The target is a DUF4286 family protein from Lewinellaceae.

Target sequence: MLIYNVTSKIDHRIHAEWLKWMERAYLPAVMETGTVERYQLTRLLGVDETDGPTYALLLTFNSRLVFNIYQEKHLLSNQKAIKDRWGDSVLSFPSMLDVVLKG

Starting antibody Fv, with VH and VL each numbered sequentially: VH: QVQLQQSGPRLVRPSQTLSLTCAISGDSISSKYNFWSWIRQSPSRGLEWLGRTYHLSKWQDDYAVSVKSRITVNPDTSRNQFTLQLNSVTPEDTALYYCARLQVADEDSVHALDYWGQGTLVTVSS VL: QSALTQPASVSGSPGQSITISCTGTSSDVEDLDEASWYQQHPDKAPKVLLYEVSKRPSGVSSRFSGSKSGNTASLTISGLQAEDQADYHCSSFTDNVHYVFGGGTKLTVL

In silico complex, binder last:
């Protein structure tokens, strides 16, 4: 099981609109790929929010194969959708996490 | 118990289409995270993965570069089977053909080709 | 020519341990974190021994173990037995989600 995390800093001016867009447009489209088992959109607590809040979007994939299919067929278009809509108002850092233990 | 049963002709003439069928019992071809593959084996090239079909949100295919221009793998959900079609065959396509399943449904699944058909030796000869 | 290289043959005596290597030979092969190993007896389909480098399916003996270092995956068979005489194939995904096999290794038990 693999988690693809995208940590994003969100400009204050677009924060409410971005959350609405994530819920109503972006995440439904991500789930329609059939590759994502579940997602969590979380807000980082205890960090400097002077320039905007920070969120972590965690996408869970059942296997490395299914993530690689997402990466090959869907990742670039989904990244472009964010960049086209929000430009520099959303700054993102991806990371891949292997689930070594869970309870 | 999952079983894969192969069928199809064992002799094909050069330039014709090789067509094989893999019937599935004990599982559904439409199950999410099931990847239905064709593999062939020859003395000169060993095991060679040819391609797969699978349904995540829609039917999708992936094909090996070496055969991409000639291959089609088609699901048949009504008969719970999938087919291999390989066009314009030459004697170099003579091989033992296998169908197989790869399942990645959960952490208890074997993330590899866990069930194989019995194999079909196909000879391409005039 | 396969993107995964295996020795053509290896041999060992009963009770010994042997290791079969599988090395990525092109930029098309990922880092082998998803390497798998298959055992194939004559006239039979391959049977999975290991997946994700070192994981054993239920029913596979603990005499079969796997590891990787860099671009080389290894299958180790400890306590070699006569029934281990077979062909052994490694496999991996490529960078475009295709699947490749090594050329295979014939194990002879002396």
């Amino acid at each position: 099981m693999l988690i693809y995390n995208v940590t994003s800093k969100i400009d204050h001016r677009i924060h409410a609109e971005w959350l609405k867009w994530m819920e109503r447009a972006y995440l439904p489209a991500v789930m329609e790929t059939g590759t994502v088992e579940r997602y969590q959109l979380t807000r980082l607590l205890g960090v400097d929010e002077t320039d905007g809040p920070t969120y972590a979007l965690l996408l869970t994939f059942n296997s490395r194969l299914v993530f690689n299919i997402y990466q090959e067929k869907h990742l670039l278009s989904n990244q472009k959708a964010i960049k086209d809509r929000w430009g520099d108002s959303v700054l993102s850092f991806p990371s891949m996490l292997d689930v070594v233990l869970k309870g | 118990q999952v079983q894969l049963q192969q069928s199809g002709p064992r002799l094909v003439r050069p330039s014709q289409t090789l067509s094989l069928t893999c019937a599935i019992s004990g599982d559904s071809i439409s199950s999410k995270y099931n990847f239905w593959s064709w593999i062939r084996q020859s003395p000169s090239r060993g095991l060679e993965w040819l391609g797969r079909t699978y349904h995540l949100s829609k039917w999708q295919d992936d094909y090996a570069v070496s055969v991409k221009s000639r291959i089609t793998v088609n699901p048949d959900t009504s008969r719970n089977q999938f087919t291999l079609q390989l066009n314009s065959v030459t004697p170099e396509d003579t091989a033992l053909y296998y169908c197989a399943r790869l399942q990645v449904a959960d952490e208890d699944s074997v993330h590899a080709l866990d069930y194989w058909g019995q194999g079909t030796l196909v000879t391409v000869s005039s | 020519q396969s993107a995964l290289t295996q020795p053509a043959s290896v041999s060992g005596s009963p009770g010994q341990s042997i290791t079969i290597s599988c090395t990525g030979t092109s930029s098309d092969v990922e880092d082998l974190d998803e390497a798998s190993w298959y055992q194939q007896h004559p006239d039979k389909a391959p049977k999975v021994l290991l997946y994700e480098v070192s994981k054993r399916p239920s029913g596979v003996s603990s005499r079969f173990s796997g590891s990787k270092s860099g671009n080389t995956a290894s299958l180790t068979i400890s306590g070699l037995q006569a029934e281990d005489q077979a062909d052994y194939h490694c496999s991996s995904f490529t960078d475009n989600v295709h699947y490749v096999f090594g050329g295979g290794t014939k194990l002879t038990v002396l």

All structures and binding effects described here are computed predictions rather than measurements.

Predicted binding after VH R52->G is worse than that of the starting design, which remains the running best. The CDR-H2 arginine only grazes target L65, and glycine makes no lasting contact, while VH V104 shifts from target S63 to L65. So small a contact hardly explains the loss; the arginine may also support the neighbouring loops.

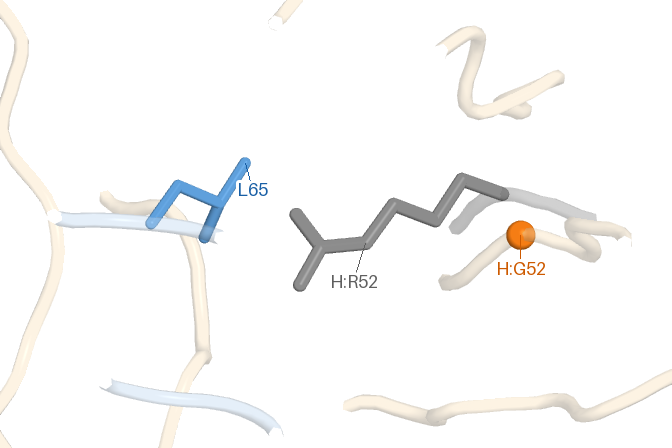
VH R52->G beside target L65, with the old side chain in gray, the new one in orange and the target's residues in blue. These views use one predicted model apiece and draw its polar contacts as dashes; the discussion ignores those that don't recur across predictions.

Introducing VH Q60->D is predicted to raise binding. The CDR-H2 glutamine merely brushes target K73, whereas aspartate lies against this helical lysine and forms a salt bridge, the likely source of the gain. Elsewhere, VH L56 reaches target I69 and the VL T94 backbone bonds to target N68, although VL D33 loses its salt bridge to target R64. This mutant becomes the running best.

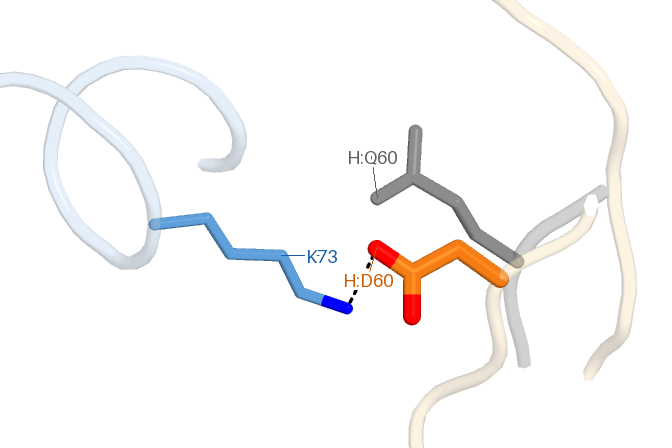
VH Q60->D beside target K73.

VH D60->Y + VL V97->Y renders the binder less potent in the prediction. The VH tyrosine hydrogen-bonds to target H74 and the T33 backbone but gives up the salt bridge to K73, which also loses its bond from VH Y54. In CDR-L3, the other tyrosine exchanges contact with target I69 and E72 for L65. The new bonds apparently do not repay these losses, though either mutation could be responsible.

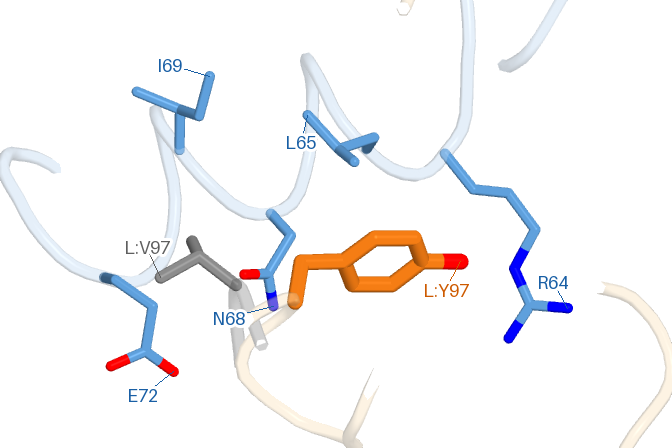
VL V97->Y with target R64, L65, N68, I69 and E72.

For VH D60->S, the computed verdict is weaker binding. Serine, short and neutral, scarcely reaches target K73, so the salt bridge disappears, as does the bond from VL T94 to target N68. Since both serine and glutamine fall short of aspartate, the position seems to need negative charge more than polarity alone.

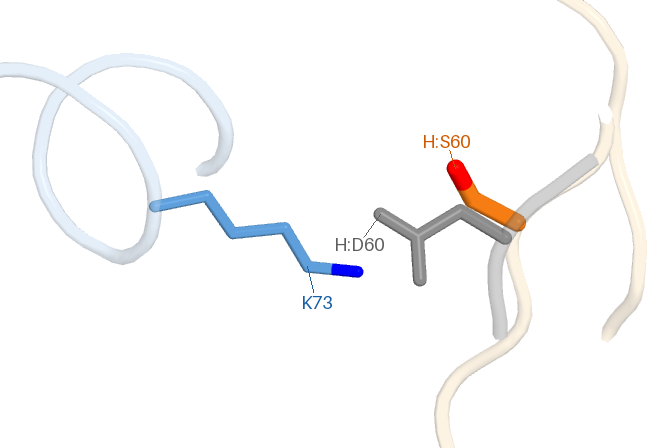
VH D60->S beside target K73.

VL E34->D + F93->D + D95->T appears beneficial to predicted binding, and all three mutations are carried forward. In CDR-L1, D34 keeps the contact with target R64. In CDR-L3, D93 still rests against target L65 and adds a hydrogen bond to N68 that phenylalanine cannot make, while T95 stays peripheral, near target N68 and E72. VL D33 regains its salt bridge, VH L102 meets target L65, and the VH V104 backbone bonds to target N62. The added hydrogen bonds plausibly help, but no single mutation can be credited.

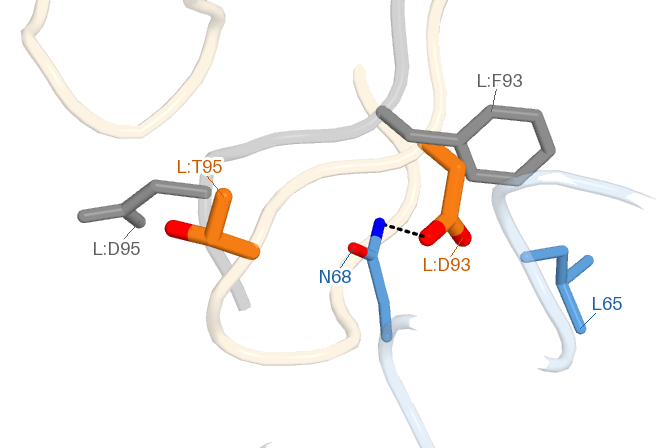
VL F93->D + D95->T with target L65 and N68.

According to the prediction, the VH Y54->Q + VL D93->M mutant binds far worse than the running best. Beforehand, the CDR-H2 tyrosine lies against target I69 and bonds to K73, while the aspartate bonds to target N68. Glutamine lacks the ring and methionine the carboxylate, but the mutant cannot be placed reliably on the target, so its contacts are unknown.

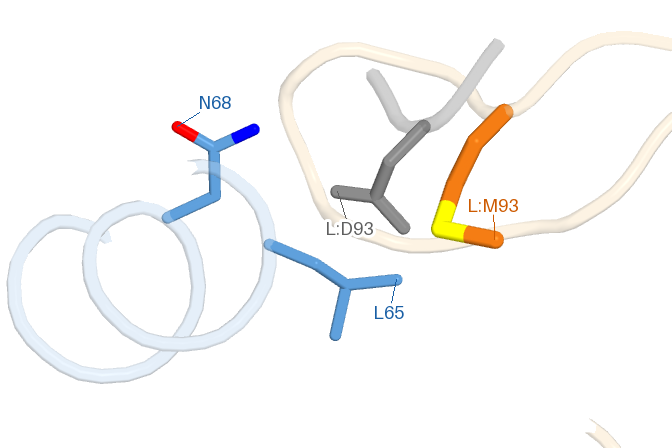
VL D93->M with target L65 and N68.

Modelled binding after VH L56->T + VL V97->N is far worse than that of the running best. Threonine in CDR-H2 still meets target G34 but loses I69, and asparagine keeps target I69 while losing N68 and E72. Both replace a nonpolar side chain with a polar one, which probably leaves this face of the target helix less well covered.

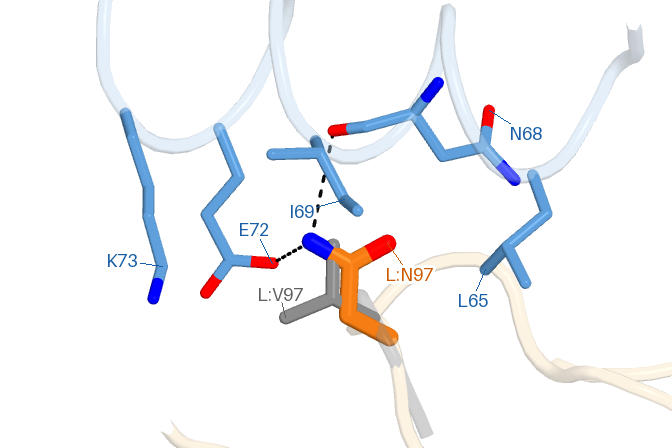
VL V97->N with target L65, N68, I69, E72 and K73.

Introducing VH Y54->D is expected to lower binding sharply. No dependable model of the complex emerges, but this single mutation isolates the tyrosine's importance. Its ring covers target I69 while its hydroxyl can bond to K73, and aspartate presumably cannot fill both roles. A nearby lysine is thus not reason enough to place an acid.

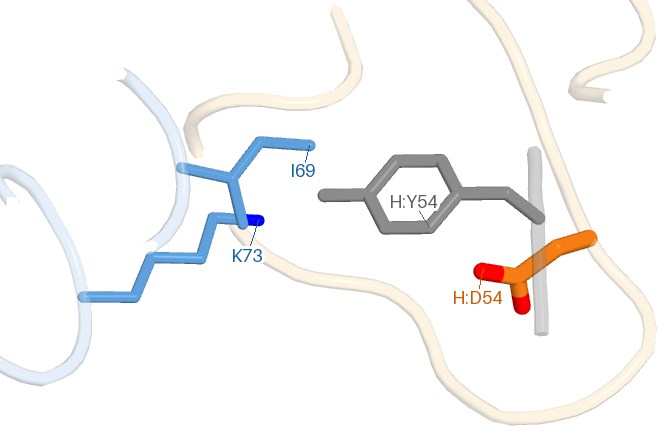
VH Y54->D, laid onto the earlier design's pose, with target I69 and K73.

VH H111->K renders the binder more potent in the model and joins the running best. The CDR-H3 histidine only skims target N62 and S63, whereas lysine donates a hydrogen bond to the N62 backbone. VH F35 also gains contact with target V66. The longer, flexible side chain probably reaches a carbonyl in this target loop that histidine cannot.

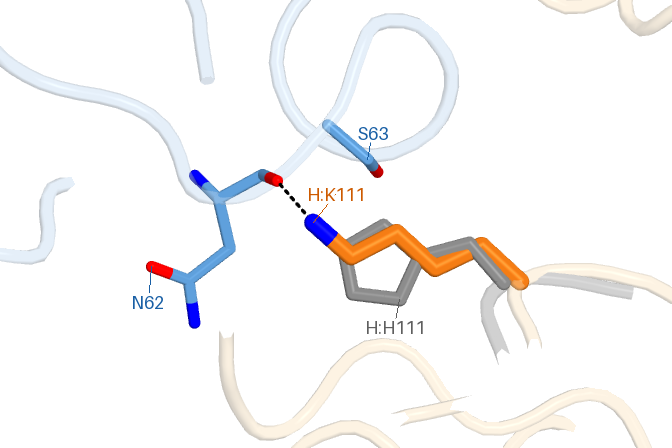
VH H111->K with target N62 and S63.

For VH D60->N + VH L102->W + VL T95->H, the computed verdict is much weaker binding. Asparagine resembles aspartate in shape but forfeits the salt bridge to target K73. Tryptophan in CDR-H3 meets target L65 as leucine does, and histidine remains marginal near target E72. VH K32 also loses its hold on target G34. The missing charge fits the earlier results at VH 60, although the bulk of tryptophan may contribute.

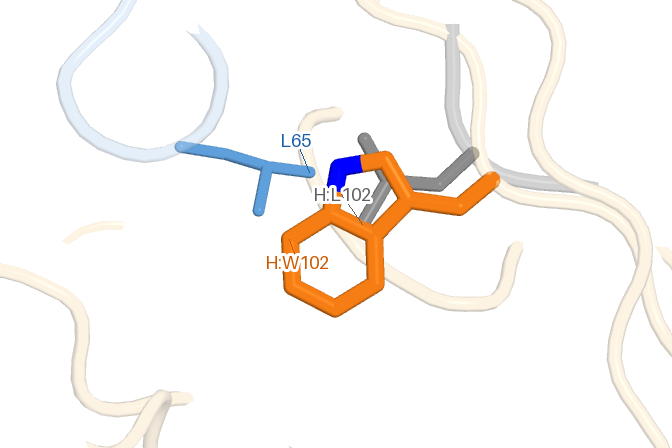
VH L102->W beside target L65.

VH F35->Y + VL T94->R appears strongly detrimental to predicted binding. The CDR-H1 phenylalanine covers target L65, V66 and I69; tyrosine bonds to the L65 backbone but keeps close nonpolar contact only with I69. With arginine, VL 94 loses its backbone bond to target N68. VH K111 also loses its bond, and VH D62 approaches the like-charged target E72. Together these changes suggest a disturbed fit against the helix.

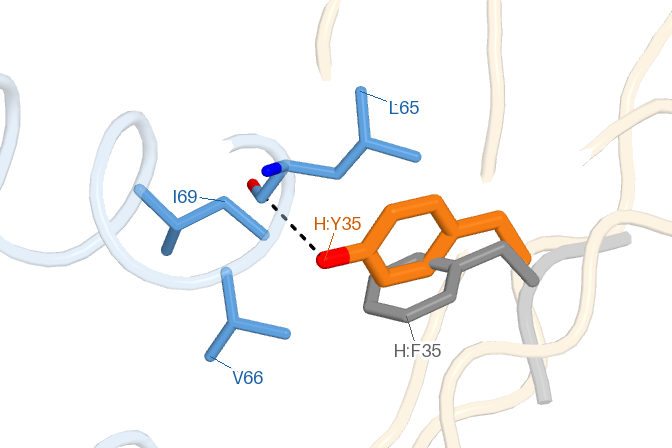
VH F35->Y with target L65, V66 and I69.

According to the prediction, the VH Y33->L + E107->I mutant binds worse than the running best. The CDR-H1 tyrosine bonds to target E37 and lies against N62 and V66, whereas leucine makes only glancing contacts. Isoleucine in CDR-H3 abandons the salt bridge to target K102 and finds no new partner. Each mutation removes a polar interaction, so both may share in the loss.

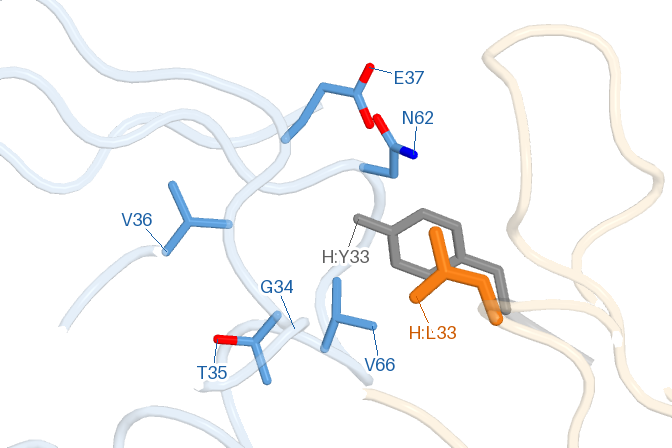
VH Y33->L with target G34, T35, V36, E37, N62 and V66.

Predicted binding after VH Q103->N + D106->N is better than that of the running best, and both mutations are retained. Neither CDR-H3 position makes a persistent contact with the target before or after, so the contacts do not explain the gain. An effect on loop shape or overall charge is possible.

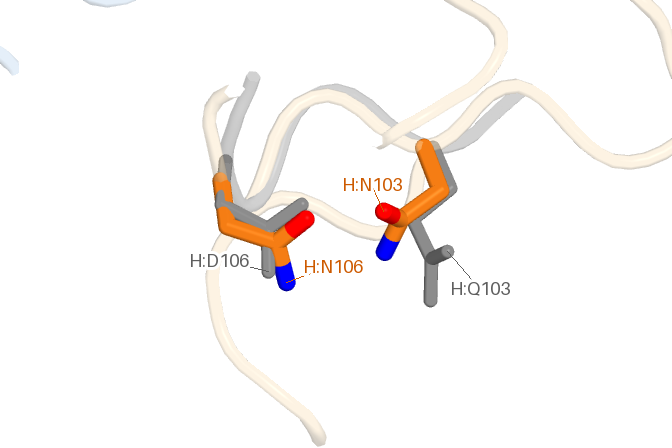
VH Q103->N + D106->N, with no target residue close enough to be drawn.

Introducing VH V104->L + VL D93->R is predicted to lower binding greatly. Leucine keeps the backbone bond to target N62, but its side chain lies on L65 instead of N62 and S63, while VH F35 and L102 lose contact with target L65. Arginine gives up the bond to target N68 and brings positive charge close to R64. Crowding and repulsion are both plausible causes.

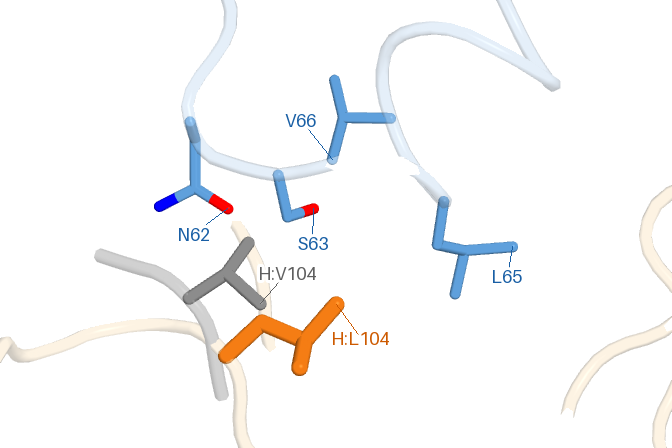
VH V104->L with target N62, S63, L65 and V66.

VH D60->Q + K111->G renders the binder far less potent in the model. Returning to glutamine removes the salt bridge to target K73, and glycine has no side chain to offer the target N62 backbone. Each interaction accompanies an earlier gain from a single mutation, so their joint removal probably accounts for much of the decline.

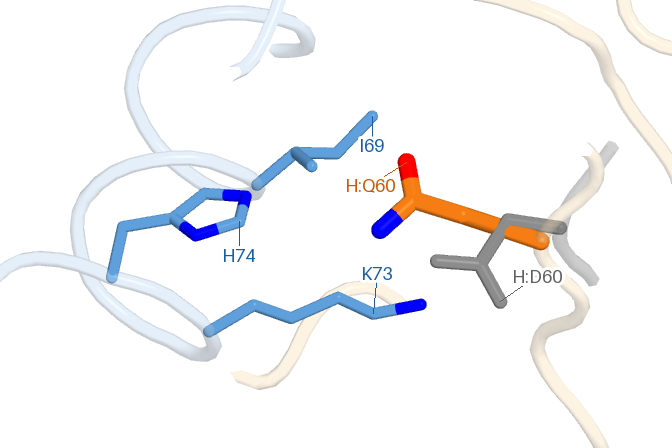
VH D60->Q with target I69, K73 and H74.

For VH R52->L + VH L56->D + VL D33->Y, the computed verdict is far weaker binding. In the running best, the arginine rests against target L65, the leucine spans target G34 and I69, and the aspartate pairs with target R64. The mutant yields no trustworthy arrangement of the complex. Placing a charge on a nonpolar patch and removing a salt bridge could both be costly, but this remains conjecture.

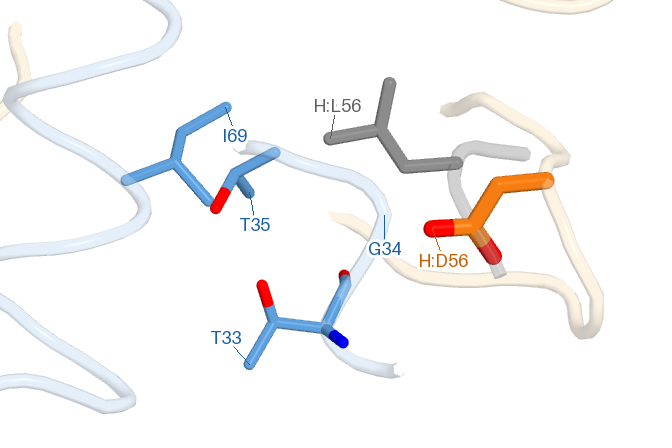
VH L56->D with target T33, G34, T35 and I69.

VH L56->S appears highly detrimental to modelled binding. Serine keeps target G34 but, like threonine earlier, loses I69. Hydrogen bonds from VH K32, S57 and K111 to the target backbone at G34, T33 and N62, respectively, also vanish. Leucine therefore seems to bridge the target's loop and helix and to steady the surrounding polar contacts.

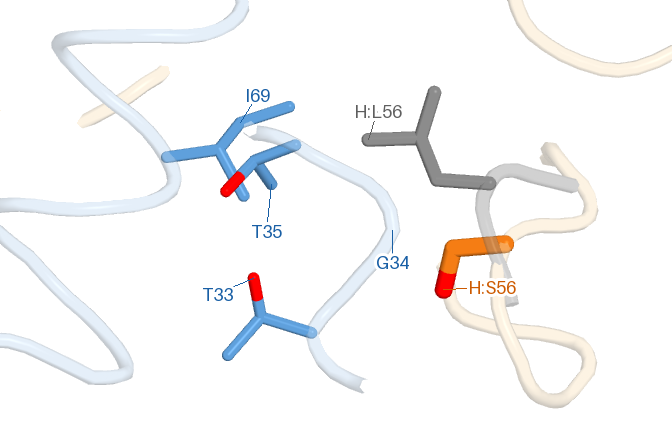
VH L56->S with target T33, G34, T35 and I69.

According to the prediction, the VL N96->D mutant binds about as well as the running best, and it is not adopted. Either CDR-L3 side chain only brushes target E72, which may be why the added negative charge is tolerated. VL D93 loses its hydrogen bond to target N68 without evident cost, suggesting that this bond is not essential.

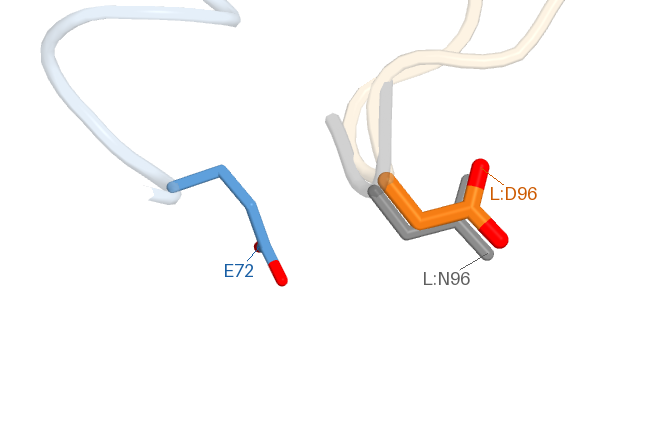
VL N96->D beside target E72.

The best design overall carries VH Q60->D + Q103->N + D106->N + H111->K and VL E34->D + F93->D + D95->T. It is predicted to bind far better than the starting design, and its interface is modelled with confidence.

Final sequence: VH: QVQLQQSGPRLVRPSQTLSLTCAISGDSISSKYNFWSWIRQSPSRGLEWLGRTYHLSKWDDDYAVSVKSRITVNPDTSRNQFTLQLNSVTPEDTALYYCARLNVANEDSVKALDYWGQGTLVTVSS VL: QSALTQPASVSGSPGQSITISCTGTSSDVEDLDDASWYQQHPDKAPKVLLYEVSKRPSGVSSRFSGSKSGNTASLTISGLQAEDQADYHCSSDTTNVHYVFGGGTKLTVL

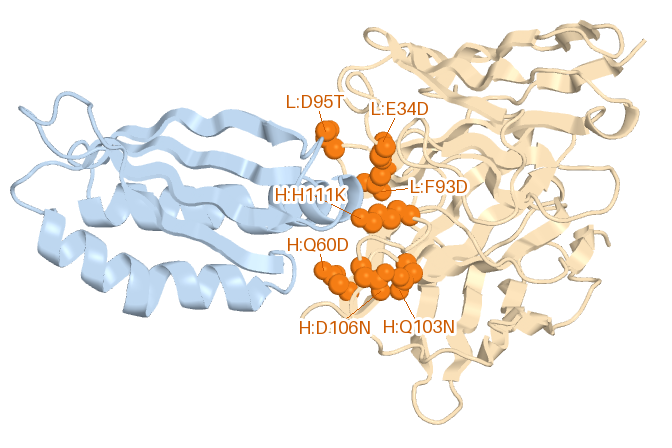
The whole final complex, with the target in pale blue, the binder in pale orange and the side chains that differ from the start as orange spheres.

The predictions favor a binder that covers the target's nonpolar helical patch of L65, V66 and I69 with aromatic and aliphatic side chains: VH F35, Y54, L56 and L102, and VL V97. The evidence is firmest for tyrosine at VH 54 and leucine at VH 56, where single mutations cause large predicted losses.

Around that patch, they favor acids facing the target's basic residues, most clearly aspartate at VH 60 against target K73. In the final model, VH D62 shares that lysine, VL D31 and D33 pair with target R64, and VH E107 pairs with target K102. Hydrogen bonds complete the rim, with lysine at VH 111 reaching the target N62 backbone and tyrosine at VH 33 reaching target E37.

The changes to avoid are neutral residues at VH 60, small polar residues at VH 56, loss of the ring at VH 54 and glycine at VH 52. With less certainty, because the evidence comes from combined mutations, the predictions also disfavor positive charge at VL 93 near target R64, replacement of the valine at VL 97, and added bulk around target L65.